Substitutions in a minibinder against glucose 1-dehydrogenase

This site on bacterial glucose 1-dehydrogenase asks a binder to handle two kinds of chemistry at once. Its helices expose methionine, leucine and tryptophan, while its loops mix small nonpolar residues with charged side chains and backbone groups that need hydrogen-bond partners. The binder examined here is a helical miniprotein of 88 residues. All structures and outcomes are computed predictions, and none has been checked by experiment.

Target sequence: MSGSGSRGVGGEAPHGSRGVGGEAPHGSRGVGGEAPHRRLAGKVALITGAARGQGAAAARLFSAEGAGVVVADVLQREGEQVAAELSAAGSRARFVRLDVAVDADWRRAVETAERALGGLDVLVNNAGVPRAKGVEGTSEEEWEHVIGVNQKGAWLGMRAALPAFRRRGGGAVVNTSSIYGVVGTASSTAYHASKGAVRALTKQAAVELAREHVRVNCVLPGVIDTPMLADIREDWLRGLLARTPAGRLGRPEEVAQAVLFLASDEASFVTGAELAVDGGYTAA

Starting binder: GKEELKERLRKVLKFALEHPKFIDYLIAILMIIGYYGERNDYKEVIEQLEEIIKQVERDMKNNPYAKEFVELIKELKKEAEKLYEEQQ

This is the structural model for those sequences.
């Protein structure tokens, strides 16, 4: 389920827009890095929903690839633990409590990225909540909650990040949609609506912000494993996931790899794109 | 504990394997358990399983297996209720 611990990705166009840019080790890279490649060297990323699941996986991967990371979530204790883990491993990391539906929280989160980590280059709009109610059963309050987190939150994040991206001369946004932004199911009306809207927001923002050197893309996760689901990966589960041609759940780290690509300069000409990480779910 | 919750989830999964018309409900259950269970938010797990039960009872009322599927979801919900009570 893409909504289960759902999280996101990003990248940016390479050009001379990085002010203090070259944090990659000068001269230490001989013929282009038989050493570990640091695909986000010198970059600062703000990742929402980063205390658990796909968001935490992205935070860990981004840190391993050289990024400074703001770990943003409403889950204070768990988010602080992720940030402490990354710092103990030698990475630049900070936790910020962030309710993505609250504009003031976003201002503080971006301020933390700039003040504590030196800027903001990548925004990963990964926070999201599932809701298993259909057309008839969804209350207005539940609708507003899901829309507020999954859809409004992505917009507020892009809006909040844009001044910081301008100070850096560009940036990358990775939004988290879902296979359920593409195809329907028997329930989850607000979730489907919100994840479909994220696809449209991604395309619109990509077009609007391209001349500011801000790339905007989204990932569409399929059914992604969590520790709660880990013991269910058996041969008969493969048959039950017949709509996933790969026959298994995805891993949070597999989503994080797509996020990393879109966030990195390797995706410099990729904007407005939708990258399915779904084991073939939406292709069949 | 959580192991009993997982065991009840396996029973729901095995049932849906044998009765594919329930696959979308299974996926919704997996989303709810994966998200809220990871967060130990068993109040939300309970509420959303209750809604899924209502959806099955309404939408699948003519399916001869619907009552049995609902009972499996109710057993899963009871385990979530136990976990919620342990948190109090």
């Amino acid at each position: 389920m893409s909504g289960s611990g759902s999280r996101g990705v990003g990248g940016e166009a390479p050009h001379g827009s990085r002010g203090v840019g070259g944090e990659a080790p000068h001269g230490s890279r001989g013929v282009g890095g038989e050493a570990p490649h640091r695909r986000l060297a010198g970059k600062v990323a703000l990742i929402t929903g980063a205390a658990r699941g796909q968001g935490a996986a992205a935070a860990r991967l981004f840190s391993a690839e050289g990024a400074g990371v703001v770990v943003a979530d409403v889950l204070q204790r768990e988010g602080e633990q992720v940030a402490a883990e990354l710092s103990a491993a030698g990475s630049r990391a900070r936790f910020v409590r962030l309710d993505v539906a609250v504009d003031a929280d976003w201002r503080r989160a971006v301020e933390t990225a700039e003040r504590a980590l030196g800027g903001l280059d990548v925004l990963v709009n990964n926070a999201g909540v599932p809701r298993a109610k259909g057309v008839e059963g969804t209350s207005e309050e539940e609708w507003e909650h899901v829309i507020g987190v999954n859809q409004k939150g992505a917009w507020l994040g892009m809006r909040a990040a844009l001044p910081a991206f301008r100070r850096r001369g560009g940036g990358a946004v990775v939004n988290t949609s879902s296979i359920y932004g593409v195809v329907g199911t028997a329930s989850s009306t607000a979730y489907h609506a919100s994840k479909g809207a994220v696809r449209a927001l991604t395309k619109q923002a990509a077009v609007e912000l391209a001349r500011e050197h801000v790339r905007v893309n989204c990932v569409l996760p399929g059914v992604i494993d969590t520790p709660m689901l880990a013991d269910i990966r058996e041969d008969w589960l493969r048959g039950l996931l017949a709509r996933t041609p790969a026959g298994r759940l995805g891993r949070p780290e597999e989503v994080a790899q797509a996020v990393l690509f879109l966030a990195s300069d390797e995706a410099s000409f990729v904007t407005g794109a939708e990258l399915a990480v779904d084991g073939g779910y939406t292709a069949a | 504990g959580k192991e009993e919750l997982k065991e009840r989830l396996r029973k729901v999964l095995k049932f849906a394997l044998e009765h594919p018309k329930f696959i979308d409900y299974l996926i919704a259950i997996l989303m709810i358990i994966g998200y809220y269970g990871e967060r130990n938010d068993y109040k939300e797990v309970i509420e959303q399983l209750e809604e899924i039960i209502k959806q099955v009872e309404r939408d699948m009322k003519n399916n001869p297996y619907a009552k049995e599927f609902v009972e499996l979801i109710k057993e899963l919900k009871k385990e979530a209720e136990k976990l919620y009570e342990e948190q109090q």

Initially, binder helix 1 lies along target M228, I232 and W236. Helix 2 reaches from target L240 and R243 to P130 and R52, and helix 3 meets the target loop at R131 to K133. Each mutant is made from the best design so far, the incumbent, and compared with it. Residues belong to the binder unless assigned to the target.

The first mutant combines E38D and Q48D. In helix 2, E38 forms a salt bridge with target R52 and hydrogen-bonds to the backbone of target M228; in helix 3, Q48 touches target R131 and bonds to the backbone of target A132. The pair renders the binder more potent in prediction and is carried forward. D38 loses both of those interactions, but D48 keeps its backbone bond and adds a salt bridge to target R131. That charge pairing may explain the gain, although neither substitution is tested alone.

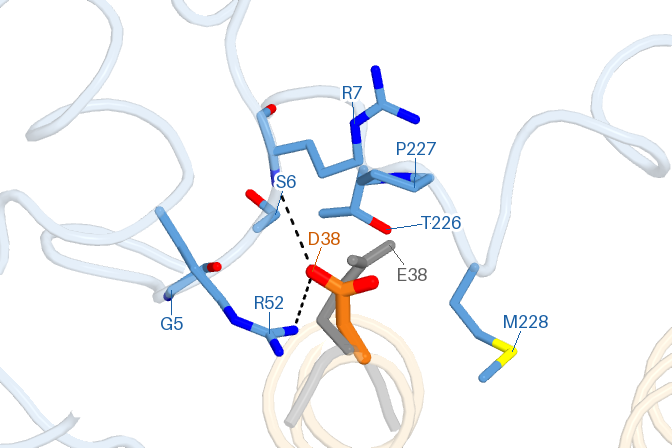
E38D near target R52, P227 and M228, with the old side chain gray, the new one orange and target residues blue. The close-ups each come from a single predicted structure, whose polar contacts are dashed; a bond that most other predictions lack is treated as absent in the text.

The next mutant carries R10Y, G37A and E51L. R10 grazes target D231 and I232, G37 is just within reach of target M228, and E51 rests on target K133. Model output indicates impaired binding, so the incumbent stays. The mutant cannot be placed reliably on the target, which leaves no contacts to explain the loss.

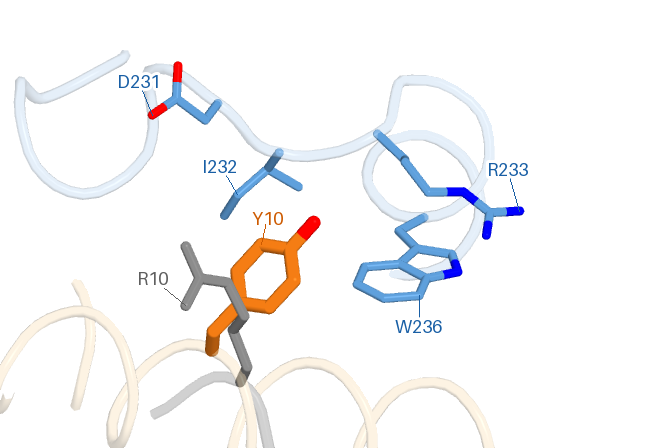
R10Y beside target D231, I232 and W236.

Y35K and D48E alter two residues facing the same loop. Y35 in helix 2 covers target V129 and P130 and bonds to the backbone of target G128, while D48 pairs with target R131. Relative to the incumbent, the predicted interaction is far weaker. The bound arrangement is uncertain, but lysine may be a poor replacement for a flat ring against proline, and glutamate may be too long for the aspartate's place.

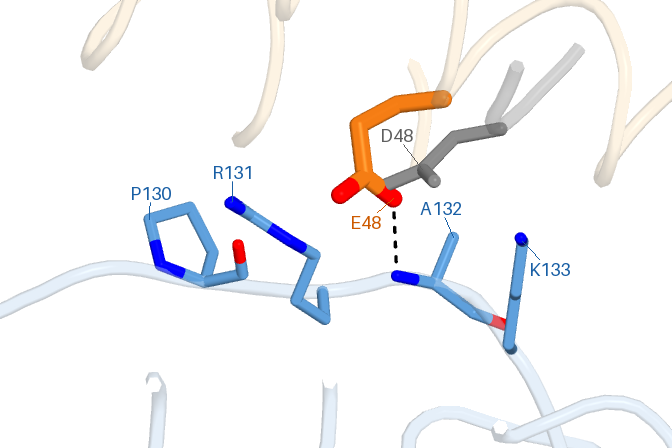
D48E beside target P130 to K133.

L9I changes a helix 1 residue in faint contact with target L229 and I232, and D24Q neutralizes the helix 2 partner of target R243. Together they are predicted to make the binder less potent. I9 has no persistent contact, and Q24 only brushes target T185 and A186. The missing salt bridge is a plausible cause.

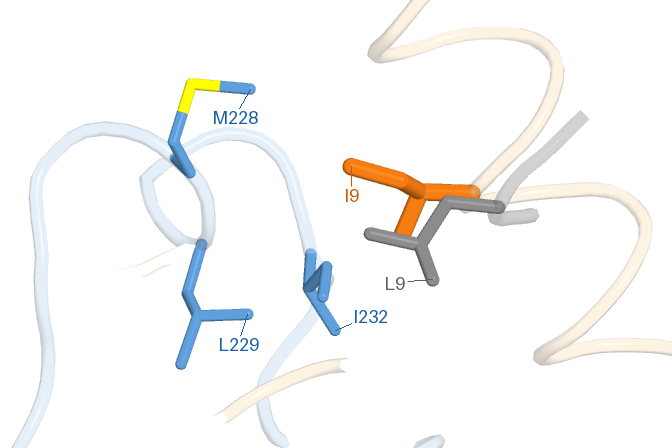
L9I near target M228, L229 and I232.

L17S and D51's glutamate-to-aspartate origin, E51D, both shorten side chains. L17 in helix 1 lies against target W236 and G239, and E51 in helix 3 against target K133. The model shows greatly improved binding, and this mutant becomes the incumbent. S17 still touches target W236, while D51 keeps its contact and adds a hydrogen bond to the backbone of target G134. D24 and Y25 also settle against target T185 and A186, respectively. The new bond, a closer fit allowed by serine, or both could account for the gain.

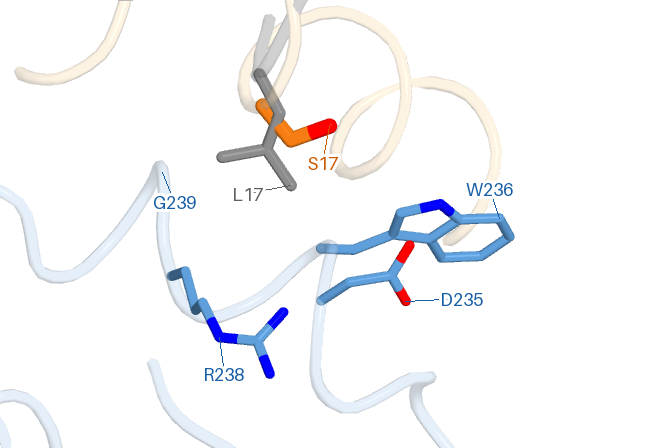
L17S beside target W236 and G239.

S17F places a ring where serine meets target W236, and R39H replaces a helix 2 arginine resting on target L75. The computed interaction is far weaker than the incumbent's. F17 touches target G239 instead of W236, while H39 stays on target L75. Position 17 may have little room for bulk, though the histidine could share the blame.

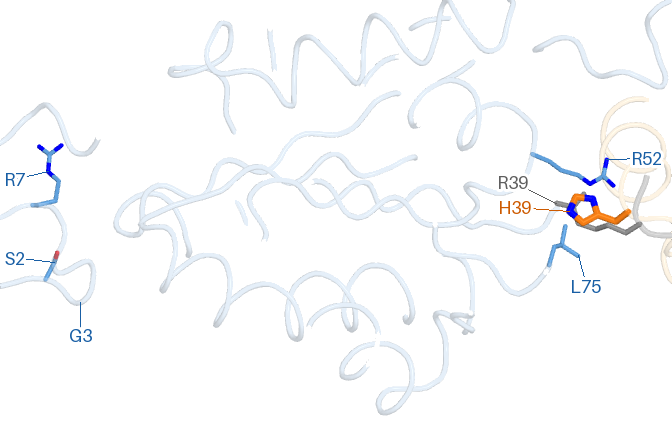
R39H near target R52 and L75.

A28F enlarges a helix 2 alanine that skims target A132, S187 and S188, while D51E lengthens the acid bonded to target G134. These substitutions lower the binder's expected potency. F28 reaches target T185 to S187, but D24 and Y25 lose their packing there, and E51 lacks the backbone bond. The ring appears to displace existing contacts, and the longer acid seems less suited to the loop.

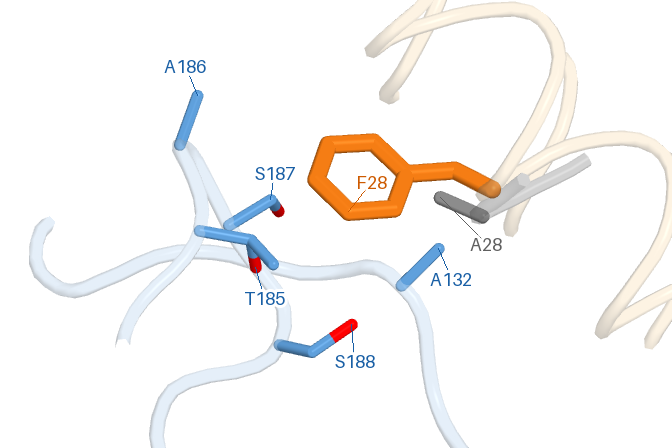
A28F near target A132 and T185 to S188.

L26Y and E47Y introduce tyrosines into helices 2 and 3. L26 sits against target L240, and E47 forms salt bridges with target R131 and K133, close to the like charge of target E142. Modelled binding is severely impaired. Y26 retains its contact, and Y47 lies against both basic residues and hydrogen-bonds to target E142. Those contacts may not repay the lost charge pairing, or tyrosine may fit poorly at the nonpolar position 26.

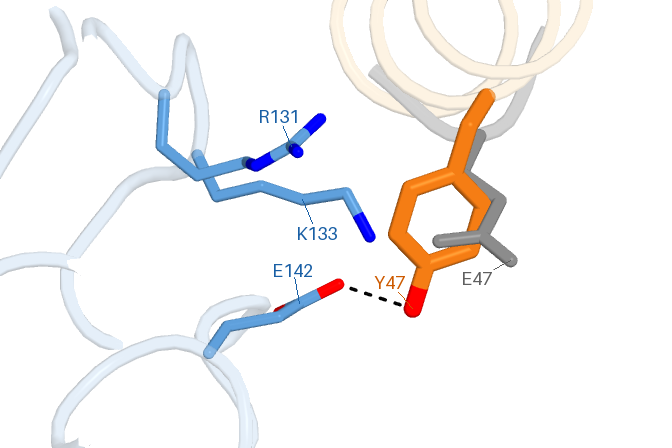
E47Y among target R131, K133 and E142.

I32Y and D48A both act near target A132. I32 touches it from helix 2, and D48 bonds to its backbone while pairing with target R131. Against the incumbent, the interaction is predicted to be much weaker. Y32 spreads over target P130 to A132 and makes its own backbone bond, but A48 loses steady contact, and E47 no longer pairs with target K133. Removal of the aspartate is a likely cause, though crowding by tyrosine cannot be excluded.

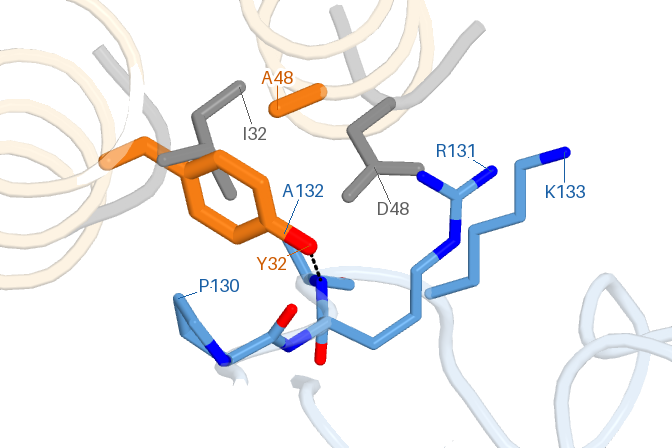
I32Y and D48A beside target P130 to K133.

A28L enlarges the alanine near target A132 and S187, and Y35F removes the hydroxyl from the ring on target V129 and P130. The pair leaves predicted potency about the same and is not kept. L28 makes firmer contact with its neighbors and F35 preserves the ring packing, while D24, Y25 and L26 lose contacts. The hydroxyl seems dispensable, unless opposing effects cancel.

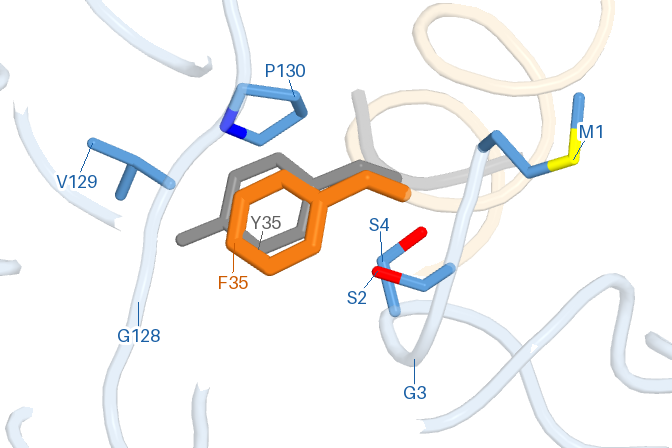
Y35F beside target G128, V129 and P130.

L13I, I27L and E44I span helices 1 to 3. L13 contacts target I232, I27 contacts target Y180 and L240, and E44 lies along target R131. Model output shows improved binding, and all three substitutions enter the incumbent. I13 and I44 keep the same partners, L27 exchanges target Y180 for V223, and M31 and I32 regain contact with target P130. Better nonpolar fit is a reasonable inference, but no single change can be credited.

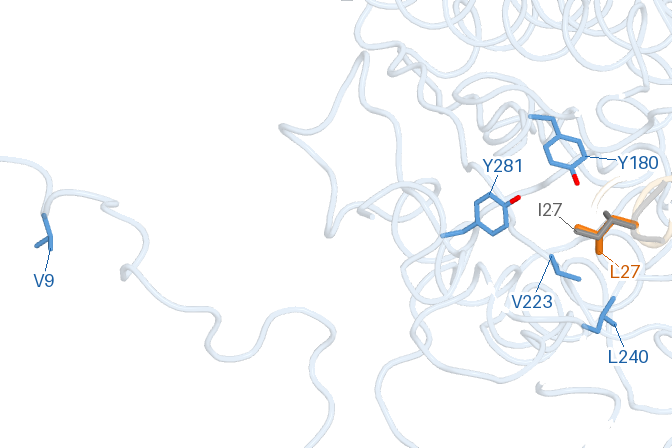
I27L among target Y180, V223 and L240.

I32V trims a side chain lying across target P130 to A132, and M60Q changes a loop residue with no lasting target contact. The predicted interaction is about as strong as that of the incumbent, which is retained. V32 gives up target P130, and D24 loses its salt bridge to target R243, suggesting that neither contact is essential.

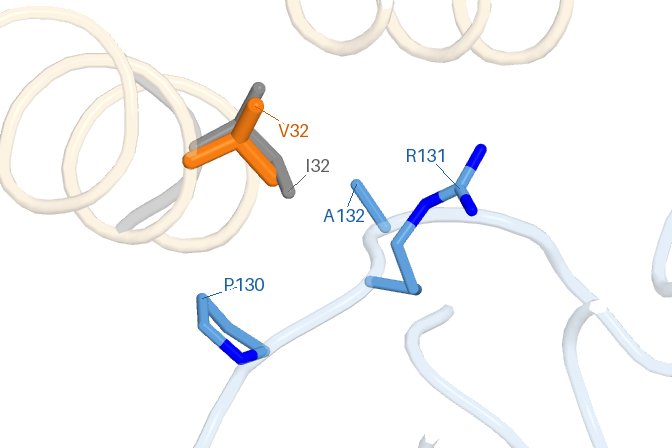
I32V beside target P130, R131 and A132.

D24Q and D48N replace acids with amides. D24 pairs with target R243 and bonds to the backbone of target A186; D48 does likewise with target R131 and A132. The substitutions render the binder less potent in the model. Q24 merely touches target A186, N48 keeps its backbone bond without the salt bridge, and E47 also loses its pairing with target R131. Negative charge at one or both positions probably contributes something that an amide cannot.

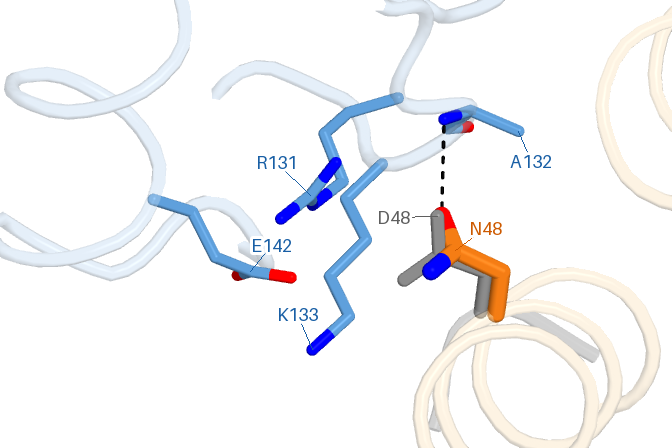
D48N near target R131, A132, K133 and E142.

I32V returns with E57K, again shortening the residue on target P130 to A132 and now reversing a helix 3 charge outside the interface. Computed binding is essentially unaltered, and the incumbent stands. V32 touches only target A132, while D38 gains packing against target R52. Both valine mutants suggest that position 32 tolerates a slightly smaller branched side chain.

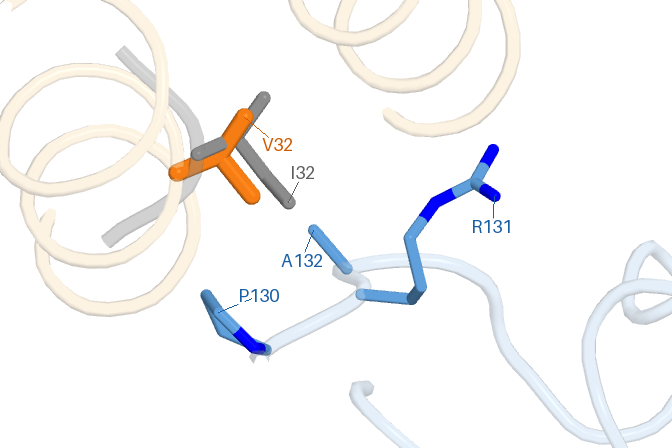
I32V at the target loop from P130 to A132.

Y25F removes a hydroxyl from the helix 2 ring on target A186, and R39D reverses a charge that rests on target L75 near target R52. Relative to the incumbent, the modelled interaction is weaker. F25 keeps its contact, while D39 forms a salt bridge with target R52 and leaves target L75. Arginine's packing may be worth more than the new ion pair, although the lost hydroxyl could also matter.

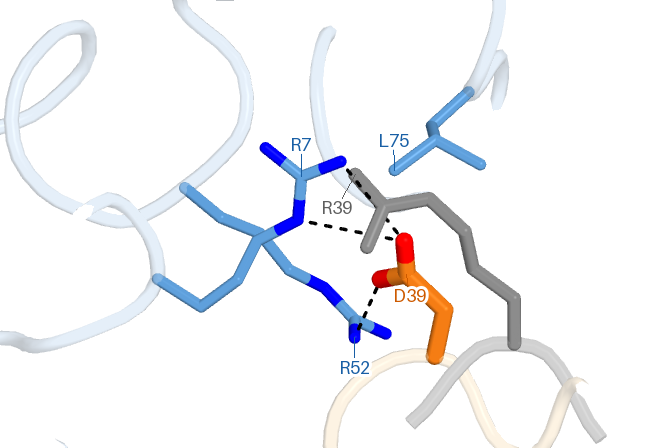
R39D near target R7, R52 and L75.

R8K, V45I and A66V are conservative changes in helices 1, 3 and 4, at positions with no sustained target contact. They leave the binder neither more nor less potent in prediction and are not adopted. The new side chains also stay off the target, which is consistent with that result.

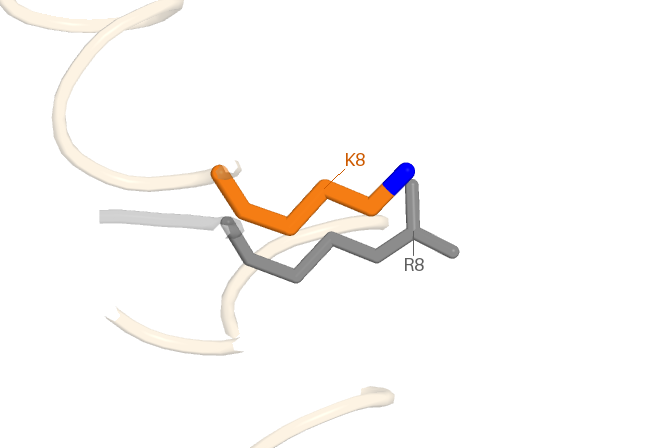
R8K, with no target residue close enough to be drawn.

The best design overall carries L13I, L17S, I27L, E38D, E44I, Q48D and E51D. It is predicted to bind far better than the starting binder, and its interface is modelled with confidence.

Final binder: GKEELKERLRKVIKFASEHPKFIDYLLAILMIIGYYGDRNDYKIVIEDLEDIIKQVERDMKNNPYAKEFVELIKELKKEAEKLYEEQQ

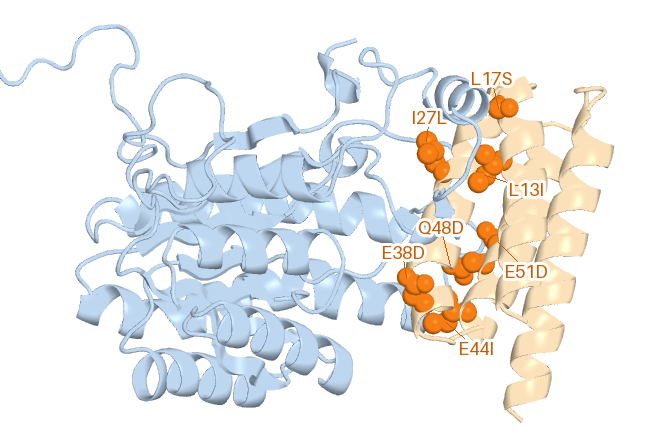
The final complex, with the target pale blue, the binder pale orange and side chains that differ from the start as orange spheres.

Because the substitutions come in groups, preferences at single positions remain inferences. The predictions favor an acidic face on helix 3 against the target loop from R131 to G134. Aspartates at 48 and 51 hydrogen-bond to that backbone, and E47 joins D48 in pairing with target R131. On helix 2 they favor an aromatic ring at 35 over target V129 and P130, isoleucine or valine at 32, aspartate at 24 near target A186 and R243, and arginine at 39 against target L75. Aliphatic residues at 13, 26, 27 and 30 cover the nonpolar patch of target V223, L229, I232 and L240, with a small residue at 17 beside target W236.

The predictions disfavor mutants that neutralize the acids at 24, 47 or 48, lengthen those at 48 or 51, put lysine at 35, or add aromatic bulk at 17, 26, 28 or 32. At this site, a new contact appears to be of little use when it comes at the cost of an established one.